Biochemist: The target is tRNA(adenine(34)) deaminase from an unclassified Hydrogenobaculum, possibly just one domain: MQIEYIEQKLLELCKEAIAQDRIPVSAVVTKNDEIVSWAFNGIKSIEHAEIIALEKAMNVLNAKRLDGCNIYVSLEPCPMCTYAISLARIEKVYFFSLDDKKGAILSNANIIDHFELKLKWEYKKNSDFENMLKGYFKNKRRLTVLK

The starting nanobody, numbered sequentially along its chain, is: EVQLQASGGGLVQAGGSLRLSCAASGRISDNDAVAWFRQAPGKEREFVTAIYWVTGRTSYTDSVKGRFTISRDNAKNTVYLEMNSLKPEDTAVYYCATGNMSGGARPYKEEYYDYWGQGTQVTVSS

The predicted pose of the binder on its target:
């Protein structure tokens, strides 16, 4: 399964998130080059796409851990999600845009290094994800002003 | 295929300052870090500081925190090390290096750095 196919799935999930008035962040979990679970941000403050996708993957695989799985995320994971990904024993996290305020791998902190986690990572820039986030928050500010 | 050129070393008195430069030819990847290592006579080479190329996030060894500042200029493909309040124990050959940090790499371990510049000597007299 090529990474570009997963990027397209993540993009479609972000578009679905926007259609439901959710922050357009998406996640996909894979095992053996097959998609196991997917999600976008939920309503509640801790319902990040990564958390939802991890729990779904454990349910689908009937497993307590996700050994041999990878996770793909539209936005650099925050500290909560980075640690959850490591606790789930995900082998590698891929992300396609940076979070300069809350990103926990390359941007604001590197908690993988700080806590000596075994989690591998890779960043591949895809401007579509950053542009969707900017557009979403720009539109939210406009609606807030009108209220 | 990155070539690194370190410069700016010299002789200074304790308490003095120096600014090192590391100019790169070729592309530094978004997953790369650029680091400074140093080797004092008779000692193993040790990590000093690193900067992640795409974000500018930095890491420092404890002995240089507050005295040394690493920075980058993406347009000039150059990394700088501003060294202030220099001490005799900072005397070493300083090397810049770049390497890919994906795949579980750590910026303080020299094994993850594929490309190394020639060193520049820093000597701090008492």
């Amino acid at each position: 399964m090529q990474i570009e196919y997963i990027e397209q799935k993540l993009l479609e999930l972000c578009k679905e998130a926007i259609a439901q008035d959710r922050i357009p962040v998406s996640a996909v979990v894979t095992k053996n080059d097959e998609i196991v679970s997917w999600a976008f941000n939920g309503i509640k403050s801790i319902e990040h796409a990564e958390i939802i996708a991890l729990e779904k993957a454990m349910n689908v695989l009937n497993a307590k851990r996700l050994d041999g799985c990878n996770i793909y995320v539209s936005l650099e994971p925050c500290p909560m999600c980075t640690y959850a990904i490591s606790l789930a024993r995900i082998e590698k996290v891929y992300f396609f845009s940076l979070d300069d305020k809350k990103g926990a791998i390359l941007s604001n902190a590197n908690i993988i290094d700080h806590f000596e986690l075994k989690l591998k990572w890779e960043y591949k820039k895809n401007s579509d994800f950053e542009n969707m986030l900017k557009g979403y928050f720009k539109n939210k500010r406009r609606l807030t002003v009108l209220k | 295929e990155v070539q690194l050129q370190a410069s700016g070393g010299g002789l200074v008195q304790a308490g003095g300052s120096l600014r090192l430069s590391c100019a790169a030819s070729g592309r530094i990847s978004d997953n790369d870090a650029v680091a400074w290592f140093r080797q004092a006579p008779g000692k193993e080479r040790e990590f000093v500081t690193a900067i992640y190329w795409v974000t500018g996030r930095t890491s420092y060894t404890d002995s240089v925190k507050g005295r040394f500042t690493i920075s980058r200029d993406n347009a000039k493909n150059t990394v700088y090390l501003e060294m202030n309040s220099l001490k005799p124990e900072d005397t070493a050959v300083y090397y810049c290096a770049t390497g890919n940090m994906s795949g579980g790499a750590r910026p303080y371990k020299e094994e993850y750095y594929d490309y190394w510049g020639q060193g520049t000597q820093v000597t701090v007299s008492s």

Where is the site?

Structural biologist: It spans the target's strand residues K92 and K120 to Y123, helix residues I112 and D113, and loop residues L98, I105 to N110 and E116 to K118. Every structure and binding outcome here is a computational prediction, with no assay behind it. The starting nanobody cannot be placed reliably on the target.

Biochemist: What does R57→E + G103→A + Y108→I do to the nanobody?

Structural biologist: It is predicted to bind more weakly than the start. Neither has a dependable pose, so contacts cannot explain the difference. The start remains the running best.

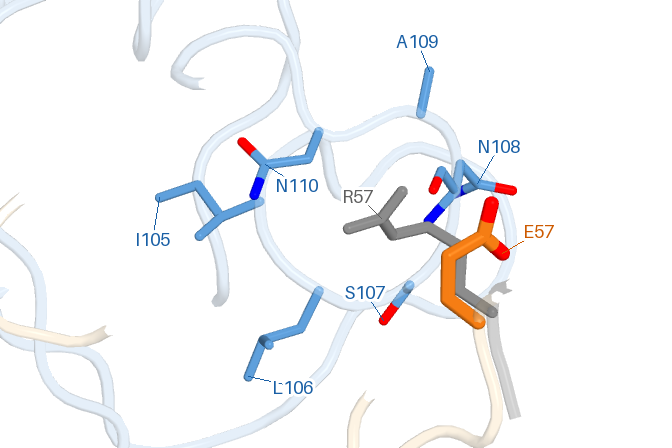
R57→E beside target I105 to N110, with the old side chain gray, the new one orange and target residues blue. Throughout, dashed lines are the polar contacts of just the one model drawn; the text follows the consensus of the predictions, so the two can differ.

Biochemist: And R57→L alone?

Structural biologist: Predicted affinity rises sharply. A convincing pose emerges, with L57 in CDR2 resting against the target's L106, N108 and A109. That partly nonpolar loop probably suits a hydrophobic side chain better than a long, charged one. This becomes the running best.

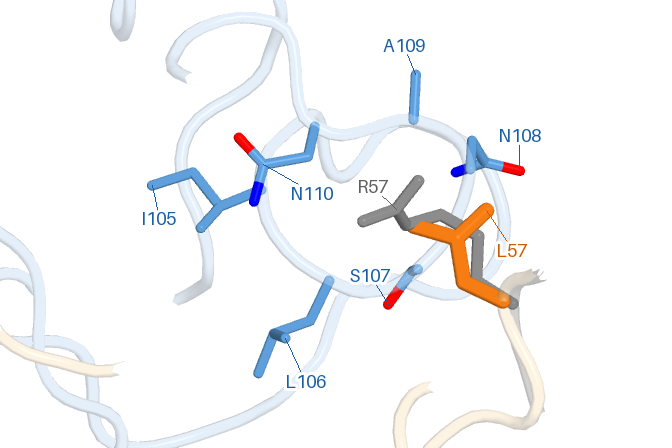
R57→L beside target I105 to N110.

Biochemist: What about Y52→F, also in CDR2?

Structural biologist: Predicted affinity is essentially unchanged. Tyrosine lies against the target's L106 and W121 and hydrogen-bonds to N110, while phenylalanine keeps only the L106 contact. The hydroxyl seems dispensable, but the running best keeps tyrosine.

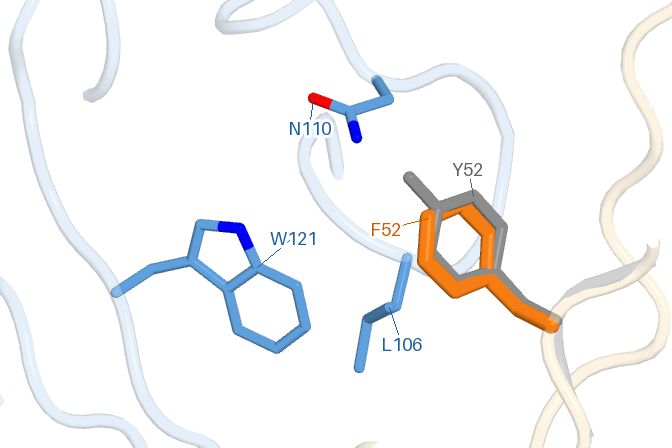
Y52→F with target L106, N110 and W121.

Biochemist: N31→L + R106→F?

Structural biologist: Predicted affinity falls steeply, and the pose becomes uncertain. In the running best, N31 in CDR1 hydrogen-bonds to the backbone of target Y123. R106 in CDR3 forms a salt bridge with target D113 and a hydrogen bond to the L117 backbone. Hydrophobic side chains can supply none of these, though either change could be responsible.

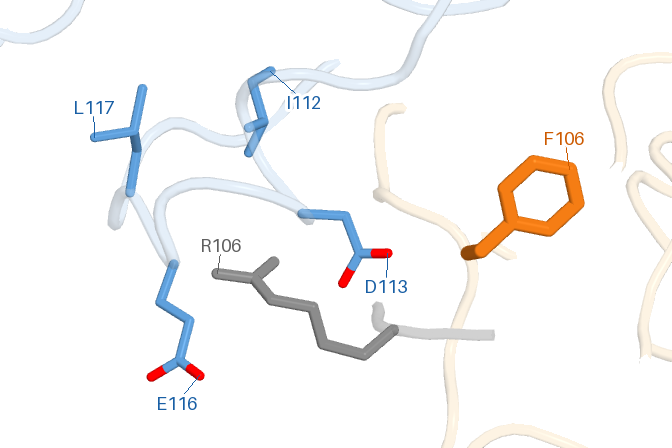
R106→F laid onto the earlier pose, with target I112, D113, E116 and L117.

Biochemist: How does D30→S + Y52→F + P107→R fare?

Structural biologist: This mutant is predicted to bind more tightly. In CDR3, proline merely touches the target's D113, whereas R107 forms a salt bridge with it. S30 lies against target Y123 as aspartate does, and F52 meets L106, N110 and W121, although the nanobody's T55 loses contact with target L98. The added charge pair is a plausible cause, but it is not isolated. All three changes enter the running best.

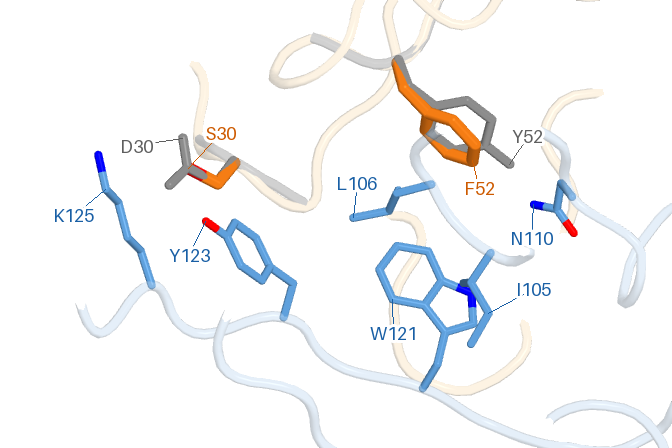
Y52→F and D30→S with target L106, N110, W121 and Y123.

Biochemist: What happens with S30→R + F52→W + V54→L?

Structural biologist: There is a large decrease in predicted affinity, and no reliable pose remains. Each change adds bulk: at S30 beside target Y123, at F52 against L106 and W121, and at V54, which only grazes L98, L106 and Y123. Crowding is possible, but I cannot say where.

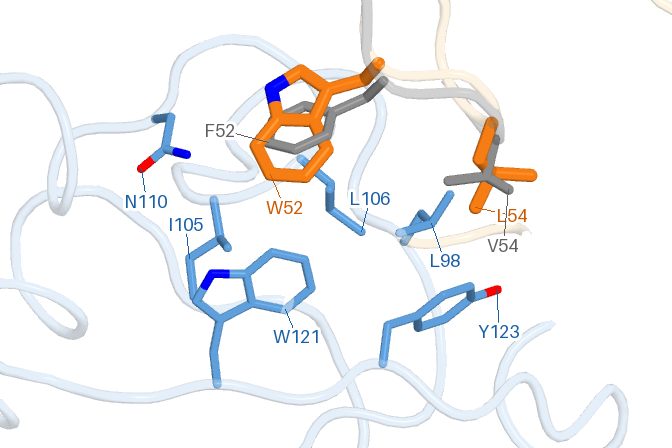
F52→W and V54→L with target L98, L106, W121 and Y123.

Biochemist: And G103→T in CDR3?

Structural biologist: Predicted affinity decreases. Glycine makes a backbone-to-backbone hydrogen bond with target W121, while threonine loses it and just brushes K120. The nanobody's R106 gains a hydrogen bond to the target's E116 backbone, which apparently does not compensate here. The running best keeps glycine.

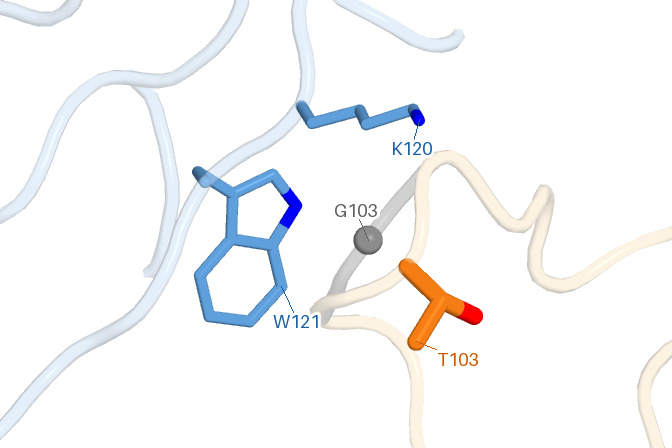
G103→T with target K120 and W121.

Biochemist: F52→R + V54→Y?

Structural biologist: It is predicted to bind far more weakly and cannot be positioned with confidence. Arginine brings a charge to where the ring meets the target's L106 and W121, and tyrosine is much larger than the valine skimming L98 and Y123. Either could be disruptive.

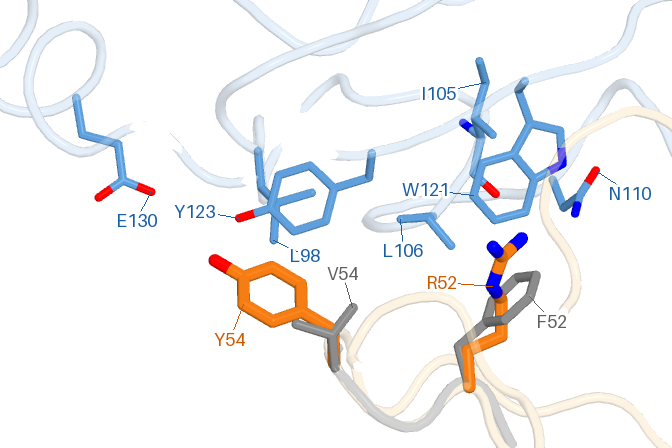
F52→R and V54→Y laid onto the earlier pose, with target L98, L106, W121 and Y123.

Biochemist: What about F52→L?

Structural biologist: Predicted affinity falls a long way. Leucine still touches target L106 but no longer N110 or W121. The Y52→F mutant loses those same contacts without penalty, so they cannot be the whole explanation. I infer that the flat aromatic ring matters beyond simple hydrophobicity.

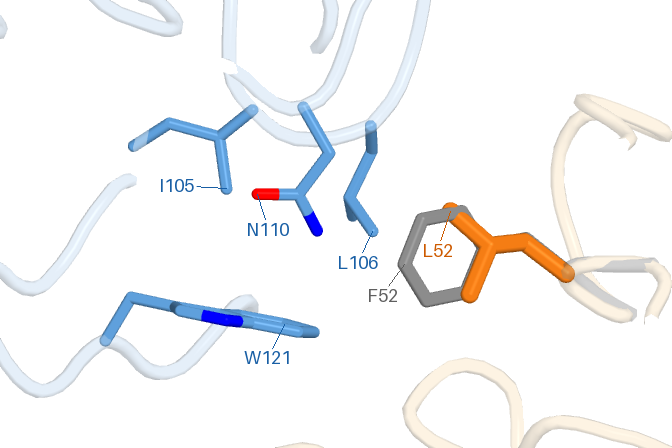
F52→L with target L106, N110 and W121.

Biochemist: How about N31→E + G103→N?

Structural biologist: Predicted affinity decreases greatly. E31 lies against target W121, giving up asparagine's hydrogen bond to Y123. N103 loses glycine's backbone bond and only skims K92, K120 and W121. Nearby, the nanobody's M101 gains a backbone hydrogen bond to target W121, and its S102 trades contact with E122 for W121. This rearrangement seems to fit the strand poorly, though the two changes cannot be separated.

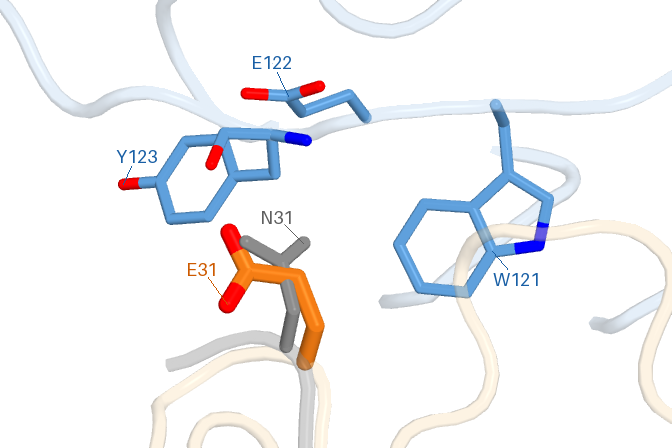
N31→E with target W121, E122 and Y123.

Biochemist: G104→Y?

Structural biologist: The mutant is predicted to bind more weakly. Glycine hardly reaches the target's K120, whereas tyrosine lies along K118, L119 and K120. The added contact does not explain the loss; perhaps CDR3 needs glycine's flexibility here.

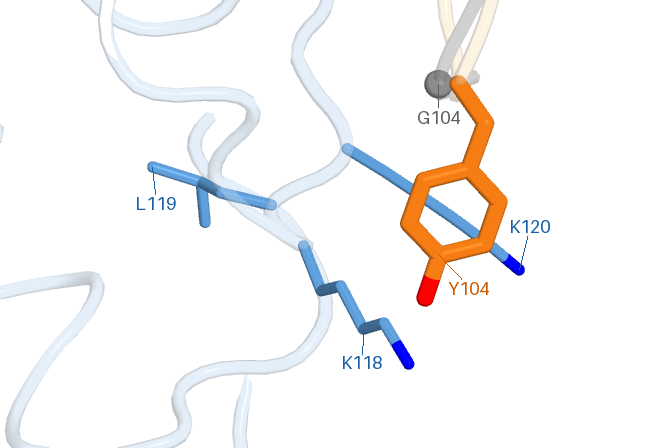
G104→Y with target K118, L119 and K120.

Biochemist: And S102→L + G103→N + G104→D?

Structural biologist: Predicted affinity falls markedly, leaving no trustworthy pose. The original residues run along the target strand, with S102 against E122, G103 bonded to W121 and G104 near K120. Enlarging all three may keep CDR3 from lying that close.

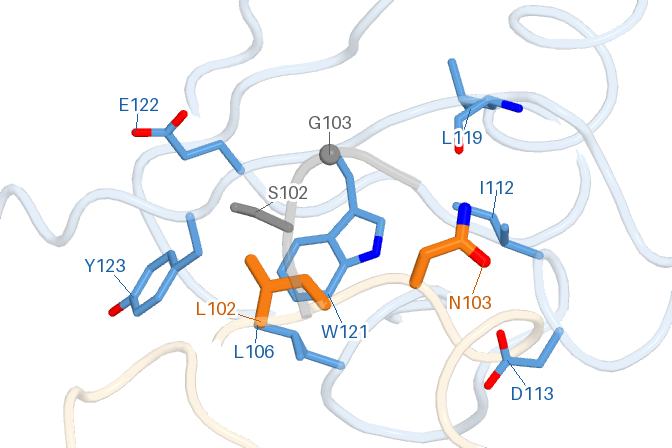
S102→L and G103→N laid onto the earlier pose, with target L119, W121, E122 and Y123.

Biochemist: What does F52→V do?

Structural biologist: It is predicted to bind much more weakly, and its placement is uncertain. Short, branched valine probably cannot cover the ring's footing on target L106, N110 and W121, which agrees with the leucine result.

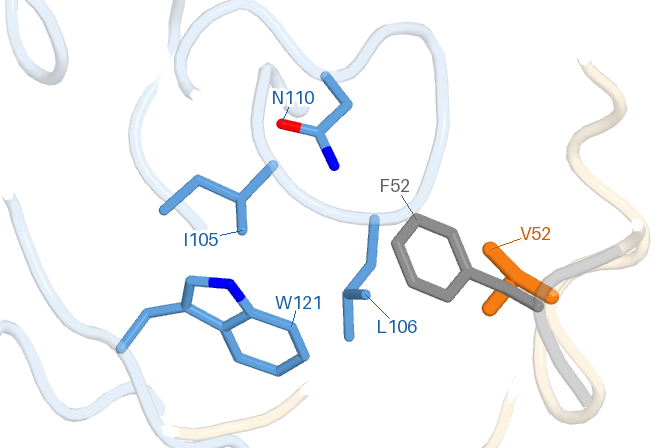
F52→V with target L106, N110 and W121.

Biochemist: G103→T + Y112→D?

Structural biologist: Predicted affinity increases. T103 again gives up the bond to target W121 and only brushes K120. However, the nanobody's S102 gains a backbone hydrogen bond to target K92, and T55 regains contact with L98. Since G103→T alone lowers predicted affinity, Y112→D makes the difference in this pairing. Neither residue at that CDR3 position steadily touches the target, so the effect may be indirect, perhaps through loop shape. Both changes join the running best.

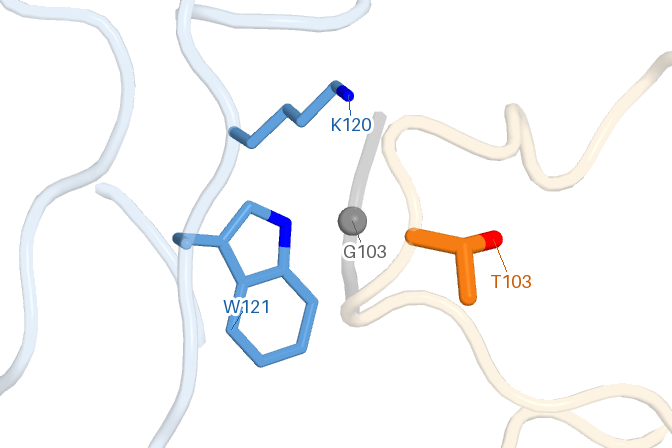
G103→T with target K120 and W121.

Biochemist: And L57→N + R106→V?

Structural biologist: Predicted affinity falls heavily, and the pose shifts. N57 hydrogen-bonds to the target's S107 backbone but lacks leucine's contacts with L106, N108 and A109. The nanobody's V106 still touches target E116, without arginine's salt bridge to D113 or hydrogen bonds to the I112 and L117 backbones. F52 also leaves target N110 and W121, and S102 loses its bond to K92. Both changes probably remove anchors, in unknown proportion.

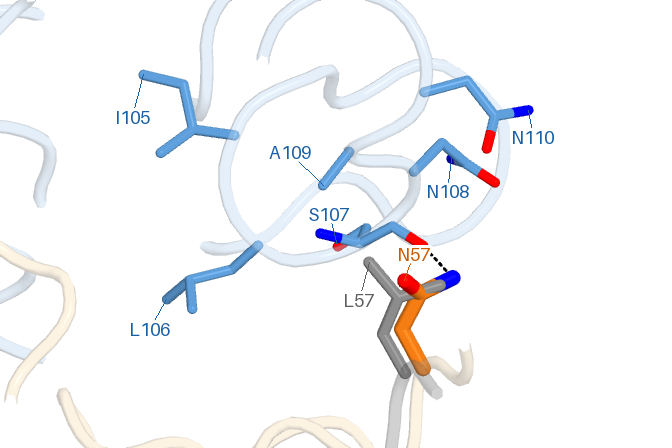
L57→N beside target I105 to N110.

Biochemist: Which design is best overall?

Structural biologist: The one carrying D30→S + Y52→F + R57→L + G103→T + P107→R + Y112→D. It has a confidently modelled interface and is predicted to bind far more tightly than the start.

Its sequence is: EVQLQASGGGLVQAGGSLRLSCAASGRISSNDAVAWFRQAPGKEREFVTAIFWVTGLTSYTDSVKGRFTISRDNAKNTVYLEMNSLKPEDTAVYYCATGNMSTGARRYKEEDYDYWGQGTQVTVSS

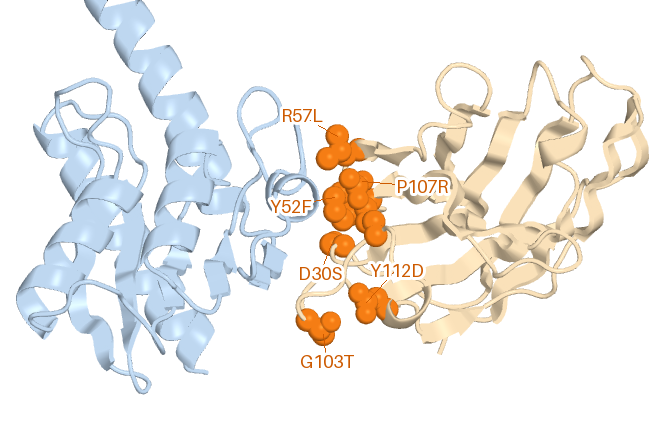
The final complex, with the target pale blue, the nanobody pale orange and side chains that differ from the start as orange spheres.

Biochemist: So what does this target want from a binder?

Structural biologist: In CDR2, the predictions most clearly favor hydrophobic leucine at 57 against the target's L106 to A109 loop, and phenylalanine or tyrosine at 52 against L106 and W121, with T55 hydrogen-bonding to the L106 backbone. With less certainty, because the changes come in groups, they favor nanobody arginines at 106 and 107 for the target's acidic D113, and N31 for its Y123 backbone. Along the target strand they favor small residues at nanobody positions 102 to 104, with threonine at 103 paying off only alongside D112.

They argue against charge at 57, aliphatic side chains at 52 and tyrosine at 104, and more tentatively against extra bulk at 54 or replacing N31 or R106.